Side-chain replacements in a nanobody against ArcB

The target was a domain of ArcB, the aerobic respiration control sensor protein of Gammaproteobacteria. The site was mostly helical, bringing together residues from both ends of the chain and a stretch around a short loop in the middle.

Target sequence: MGPKLITDGLAMFEKMMPGYLDVLDSNMTARDNKGVVEEGHKIKGAAGSVGLRHLQQVAQQIQSPDLPAWSDNVGEWIEELKQEWQHDVSVLKAWVADAGKK

Starting binder, a 122-residue nanobody (VHH): EVQLVESGGGLVQPGGSLTLSCAASGFTVKDYLMAWYRQAPGKKRELVAGITTASLTIYMDSVKGRFTISRDNAKNSVYLQMNSLRAEDTAVYYCAAIDLRRRGGGEDKTYWGQGTLVTVSS

Predicted complex (target, then binder):
């Protein structure tokens, strides 16, 4: 599996992630916990498939409503996704781009 | 404490093969972007091969088809199989674990092993 496959996957993730975050926000506003969990599951799968482990781990928490204090923490976990995801993508893209040269 | 210990370097003739090993402790290799770098005398350290947490692999062009990176999660280890070795592959090879996690705007952190010397010479 080569660098183009990784960068194509990251480009698709960048295309989809804003929509995932919008759905998370809408479901939080509506107090739709099931919808939040379902979107967390989508983000976990997408992040895991391209090697964004930190985002995958945060999304795992969002999709785990049985965790103690889930309701108290899920907002912070969503905020962590919003604050971190572009940097994480950028670092992995840069690493792959450097590795693909020569 | 995070530690990476490389082994398997040595003297080999052109066309020969070596397997480098990197044993990790203090963290789980499946959670990290793992990589092999090399540094020849007087040159900058360069990425040789990497494996993501999704097991996606990448190689520098000059080693593609000759080198293979792999991860054994049960042994918490990463390997570099080097075939068809050439004189220009002579270098100190370093295992690296790249932590892409960022909290509070901190920098990404890379952990390095001590290095293992590979010498390809007739």

All structures and binding outcomes here were computed, not measured. Numbering runs sequentially along each chain and follows no antibody scheme.

In the starting model, binder L33, L47, I58 and I98 surrounded target W95, and binder Y37 hydrogen bonded to it. D31 in CDR1 formed a salt bridge with target R53, while T53 in CDR2 lay against that arginine and hydrogen bonded to the backbone of target G51. CDR3 met target H54, H87, V91 and L92. Each design was made from, and compared with, the best one up to that point, which I call the baseline.

The binder with D108K was a stronger predicted hit than the starting baseline. This CDR3 position rested against target V91 with either charge. Elsewhere, binder R102 gained a hydrogen bond to the backbone of target Q83, the backbone of binder G106 gained one to target H87, and binder L56 left target M1. The charge reversal may have helped by changing how the loop settled, since the lysine formed no salt bridge with the target. D108K was carried forward.

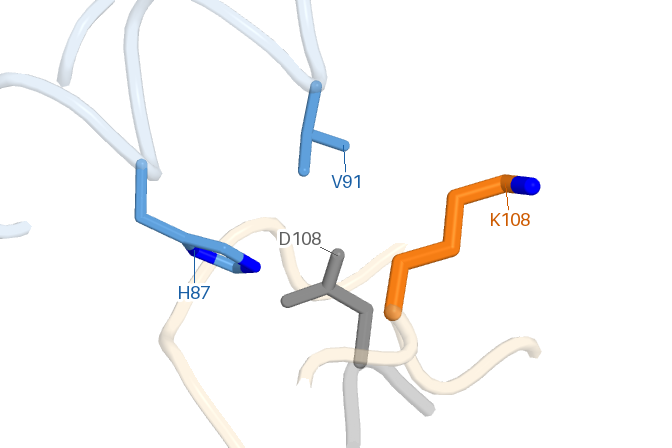
D108K beside target H87 and V91, with the old side chain in gray, the new one in orange and target residues in blue. The close-ups each come from a single predicted structure, whose polar contacts are dashed; the text follows the consensus of the predictions, so the two can differ.

The predicted effect of A54I/I98V/G106N on binding was severely detrimental. In the baseline, binder A54 had grazed target G48 through G51, I98 had leaned on target W95, and the G106 backbone had bonded to target H87. The variant could not be placed on the target with confidence, so there were no new contacts to inspect, and no single replacement could be blamed.

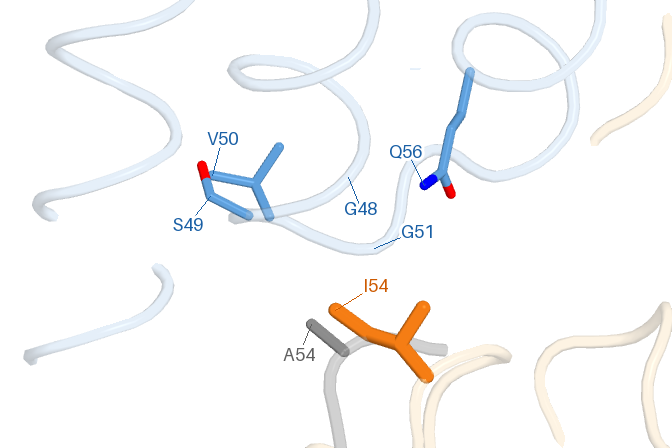
A54I with target G48, S49, V50, G51 and Q56.

In the K30S/L56D/L100I variant, modelled binding was stronger than in the baseline. In CDR3, L100 had sat against target V91 and L92. I100 kept the valine, exchanged the leucine for target D88, and made a backbone hydrogen bond to target H87. Binder S30 brushed target R53, where K30 had had no lasting partner, and binder D56 touched target I6 as the leucine had. The new fit at position 100 is a plausible explanation, but it was not tested alone. All three replacements entered the baseline.

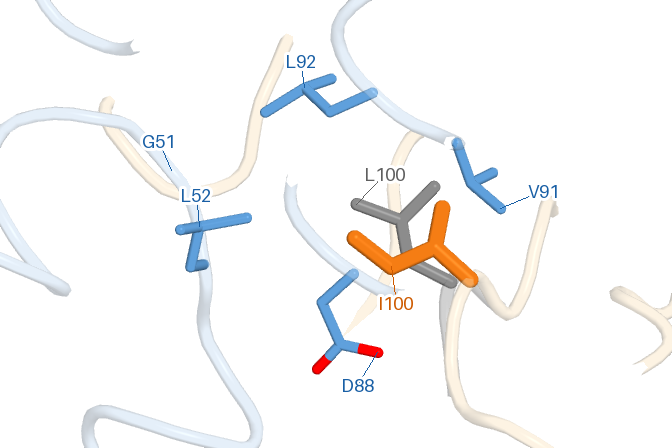
L100I with target G51, L52, D88, V91 and L92.

The design with D56W was predicted to be a stronger hit than the baseline. Aspartate at this CDR2 position had contacted only target I6, whereas tryptophan covered target L5 as well. A broad aromatic ring probably suited these neighboring aliphatic side chains better than a carboxylate, which is costly to strip of water. W56 was kept.

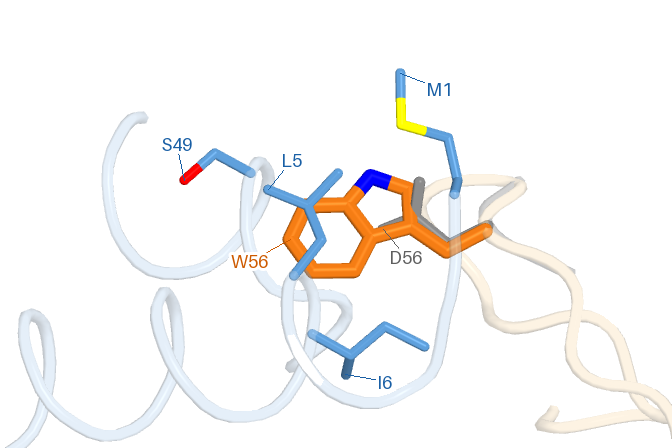
D56W with target M1, L5, I6 and S49.

The computed effect of G106Q was detrimental. By this stage binder G106 only skimmed target H87, and glutamine found no consistent partner, although binder W56 picked up target M1. These contacts explain little. Glycine may have allowed a CDR3 backbone shape that is harder for other residues to adopt.

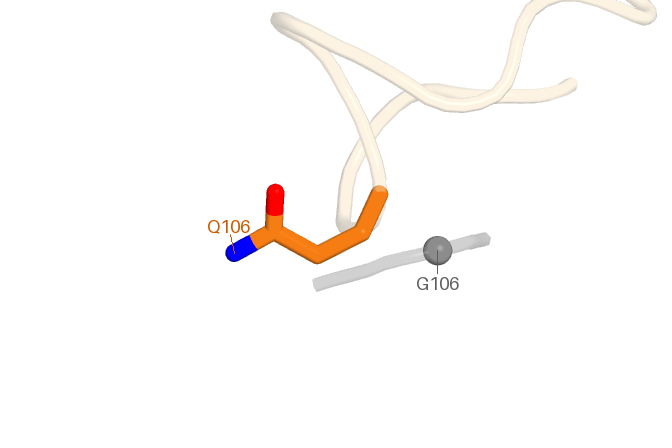
G106Q with the old binder laid onto the new pose and no target residue near enough to draw.

In the R102P variant, binding was predicted to be far weaker than in the baseline. Binder R102 had lain along target H87, hydrogen bonded to the backbone of target Q83, and used its own backbone to bond with target E84 and H87. Proline held none of these contacts, and the bond from binder I100 to target H87 went too. New contacts from binder R101 to target E84 and D88 evidently did not compensate. Proline lacks an amide hydrogen and restricts the backbone, so it likely disturbed the loop as well as removing the long side chain.

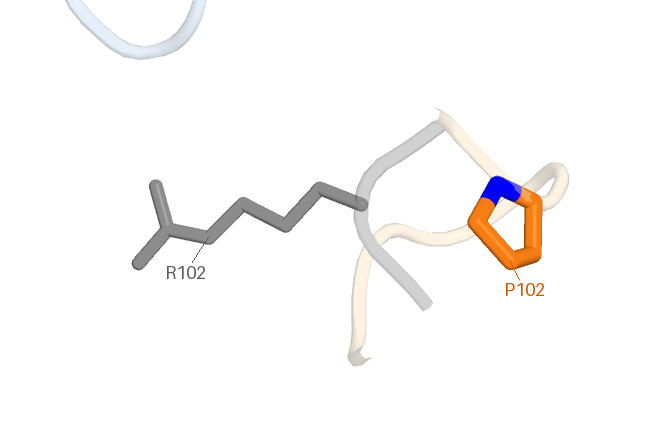
R102P with the old binder superimposed on the new pose and no target residue within drawing range.

The binder with D31S was a weaker predicted hit than the baseline. The salt bridge to target R53 disappeared, leaving serine in marginal contact with target R53 and Q57. Nothing else changed at the interface, which suggests that the charge pair itself was useful.

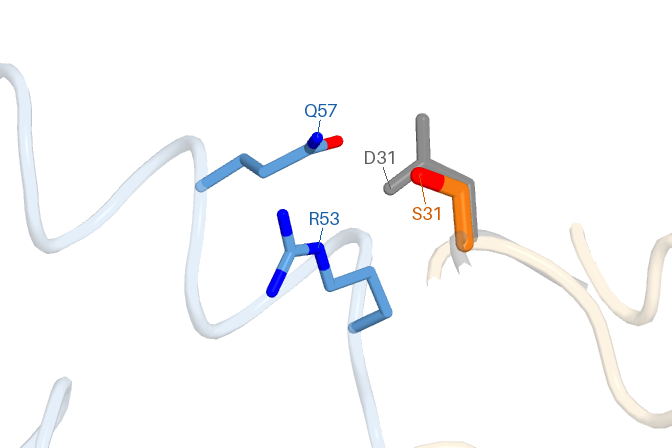
D31S with target R53 and Q57.

The modelled effect of W56V on binding was strongly detrimental. Valine touched target M1 and G51 in place of L5 and I6. Binder T52 gained a hold on target G51 and binder S30 on target R53, but binder T53 no longer lay against that arginine, and binder I58 lost target V96 and A99. The short, branched side chain apparently could not span the patch that tryptophan had covered, and the rest of CDR2 seems to have resettled.

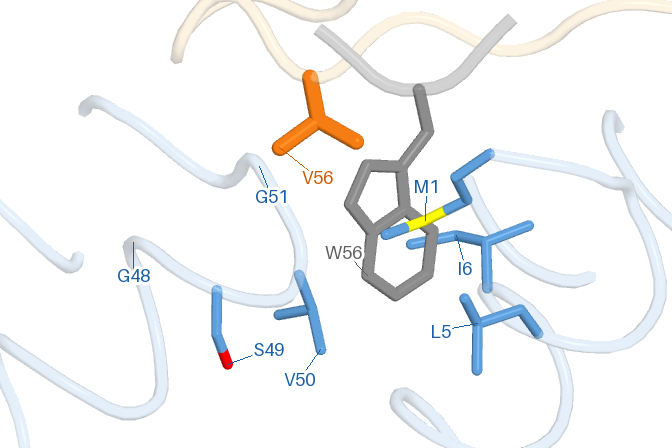
W56V with target M1, L5, I6 and G48 through G51.

With R102S, the expected binding was weaker than in the baseline. Serine still met target H87 and hydrogen bonded to target E84 and D88, but the link to target Q83 was gone. Binder I100 also lost its bond to target H87 and traded target D88 for L92. Serine's ability to keep part of the polar network may explain why it cost less than proline.

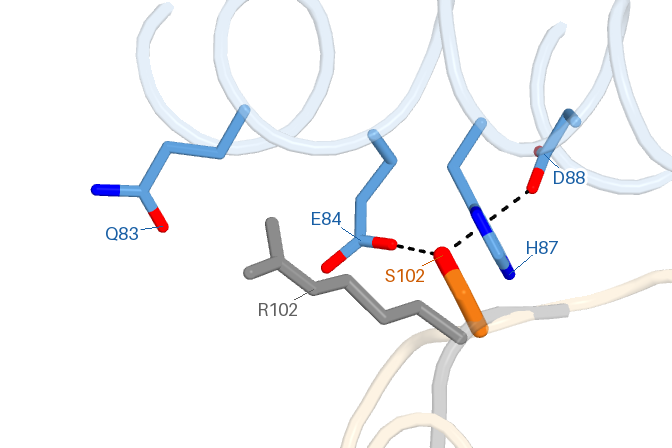
R102S with target Q83, E84, H87 and D88.

The design with A54K came out as a far weaker predicted hit than the baseline. Alanine had sat lightly against target G48 through G51, while lysine formed a salt bridge with target E84 in a shifted pose. Binder T52 reached target W95, but binder D31 lost its salt bridge to target R53, Y37 its hydrogen bond to target W95, and W56 its contact with target L5. Lysine probably did not fit the original space, and its new charge pair came at the expense of established contacts.

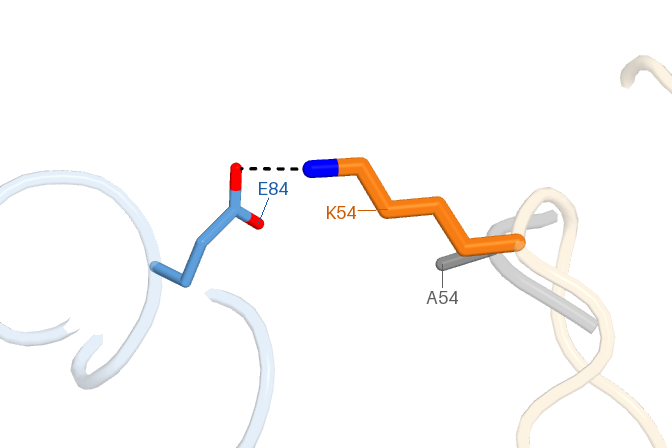
A54K with target E84, the old binder laid onto the new pose.

The effect of I58Y/I100K/R101H on computed binding was sharply detrimental. Binder I58 had nestled among target I6, W95, V96 and A99, I100 against target D88 and V91, and R101 against target H54. No reliable pose emerged for the variant. Extra bulk at 58 or a charge at 100 could have disrupted nonpolar packing, but the contributions could not be separated.

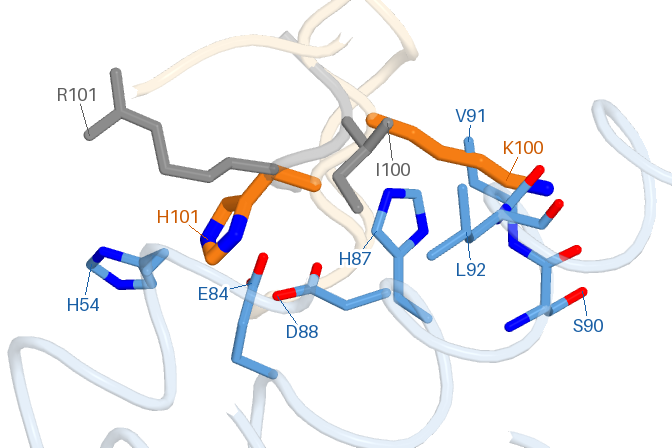
I100K and R101H, laid onto the earlier pose, with target residues including H54, H87, D88 and V91.

In the A35W/W56Y/R101K variant, predicted binding was much weaker than in the baseline. Binder A35 had just reached target W95, W56 had covered target L5 and I6, and R101 had touched target H54. The new complex was too uncertain to interpret. Tryptophan at 35 was the most drastic change and may have crowded target W95, though the two milder replacements were not cleared either.

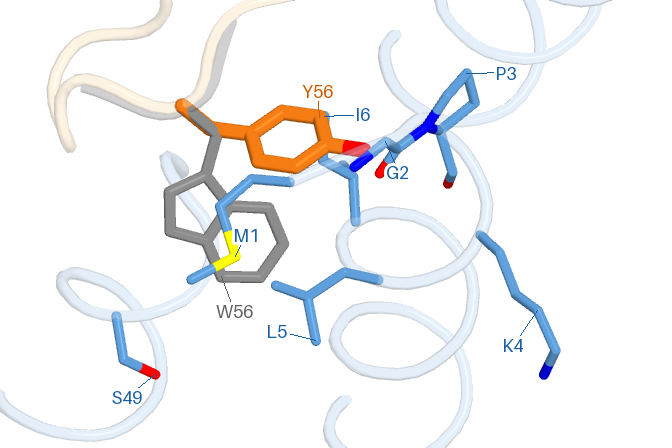
W56Y, laid onto the earlier pose, with target M1 through I6 and S49.

The binder with S30G/I58L/I98L was modelled as a weaker hit than the baseline. Glycine grazed target R53 as serine had, L58 kept the old partners and added target P3, and L98 stayed on target W95. The only loss was the backbone hydrogen bond from binder R102 to target H87. The contacts do not identify the responsible replacement, although leucine and isoleucine branch differently and can touch the same neighbors with a different fit.

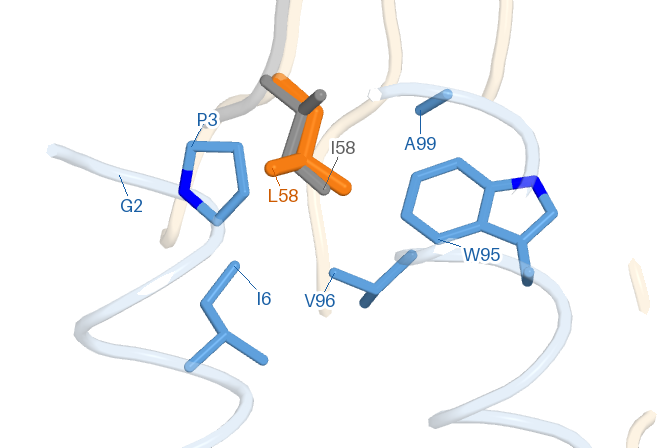
I58L with target G2, P3, I6, W95, V96 and A99.

L33S had a severely detrimental effect on predicted binding. Binder L33 had formed part of the nonpolar wall around target W95, and with serine there the model found no convincing placement. Since this was a lone replacement, the leucine looks important, presumably because a small polar side chain cannot cover the indole ring.

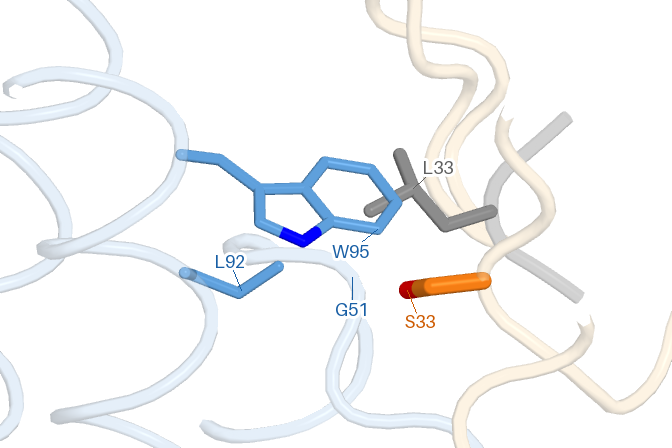
L33S with target G51, L92 and W95.

In the S30W/T53H/R101N variant, computed binding was far weaker than in the baseline. Binder S30 and T53 had both been next to target R53, with T53 bonded to the backbone of target G51, and binder R101 had rested on target H54. Two added rings may have crowded this stretch, but without a trustworthy pose or separate tests that remains a guess.

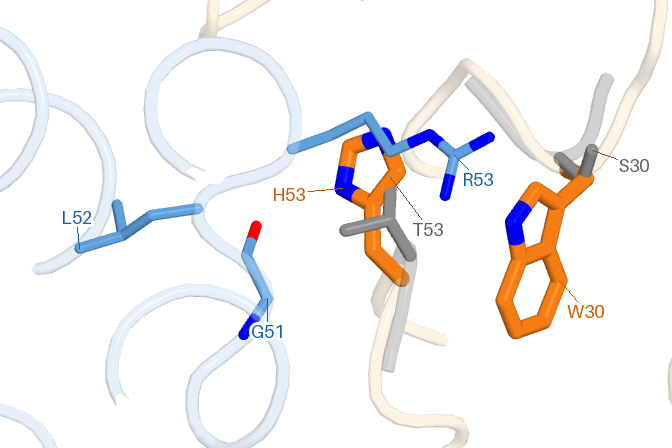
T53H and S30W with target G51, L52 and R53.

The design with A54L was a much weaker predicted hit than the baseline. Leucine pressed against target V50 and G51, which alanine had only brushed, yet binder W56 lost target L5 and binder R102 lost its backbone bond to target H87. Together with A54K and the design containing A54I, this suggests that position 54 had little room for a larger side chain, whether charged or nonpolar.

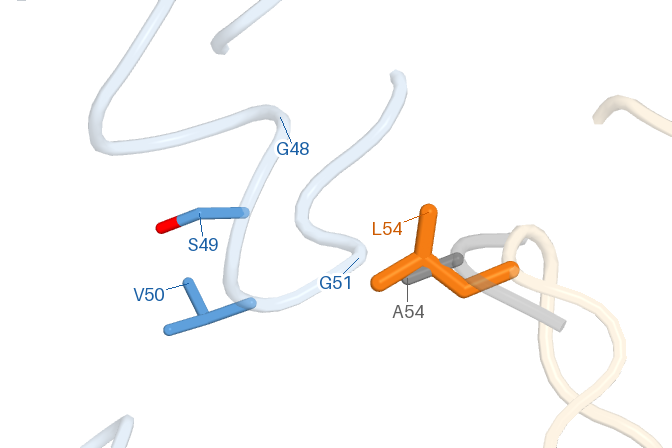
A54L with target G48, S49, V50 and G51.

The best design overall was the baseline reached with D56W, which differed from the start by K30S/L56W/L100I/D108K. Its predicted binding was far better than the start's, and its modelled interface was moderately confident.

Final sequence: EVQLVESGGGLVQPGGSLTLSCAASGFTVSDYLMAWYRQAPGKKRELVAGITTASWTIYMDSVKGRFTISRDNAKNSVYLQMNSLRAEDTAVYYCAAIDIRRRGGGEKKTYWGQGTLVTVSS

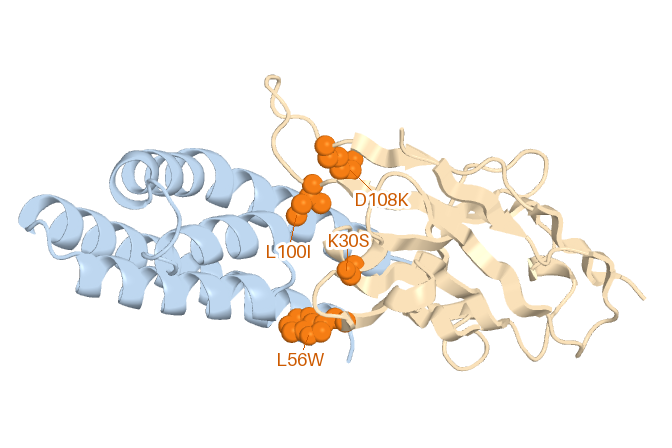
The whole final complex, with the target in pale blue, the binder in pale orange and side chains that differ from the start as orange spheres.

Against this target, the predictions favored a nonpolar cradle for target W95, built from binder L33, L47, I58 and I98, with Y37 supplying a hydrogen bond. Of these, only L33 was tested alone. They also favored tryptophan at binder 56 over target L5 and I6, an acidic residue at binder 31 opposite target R53, and arginine at binder 102 along target Q83, E84 and H87. In the rest of CDR3, lysine was preferred to aspartate at 108, while isoleucine at 100 was supported only as part of a group.

The predictions argued against enlarging binder A54, shrinking L33 or W56, replacing the glycine at 106, or putting proline at 102. A new salt bridge or closer local packing did not pay when established contacts elsewhere on the interface were lost with it.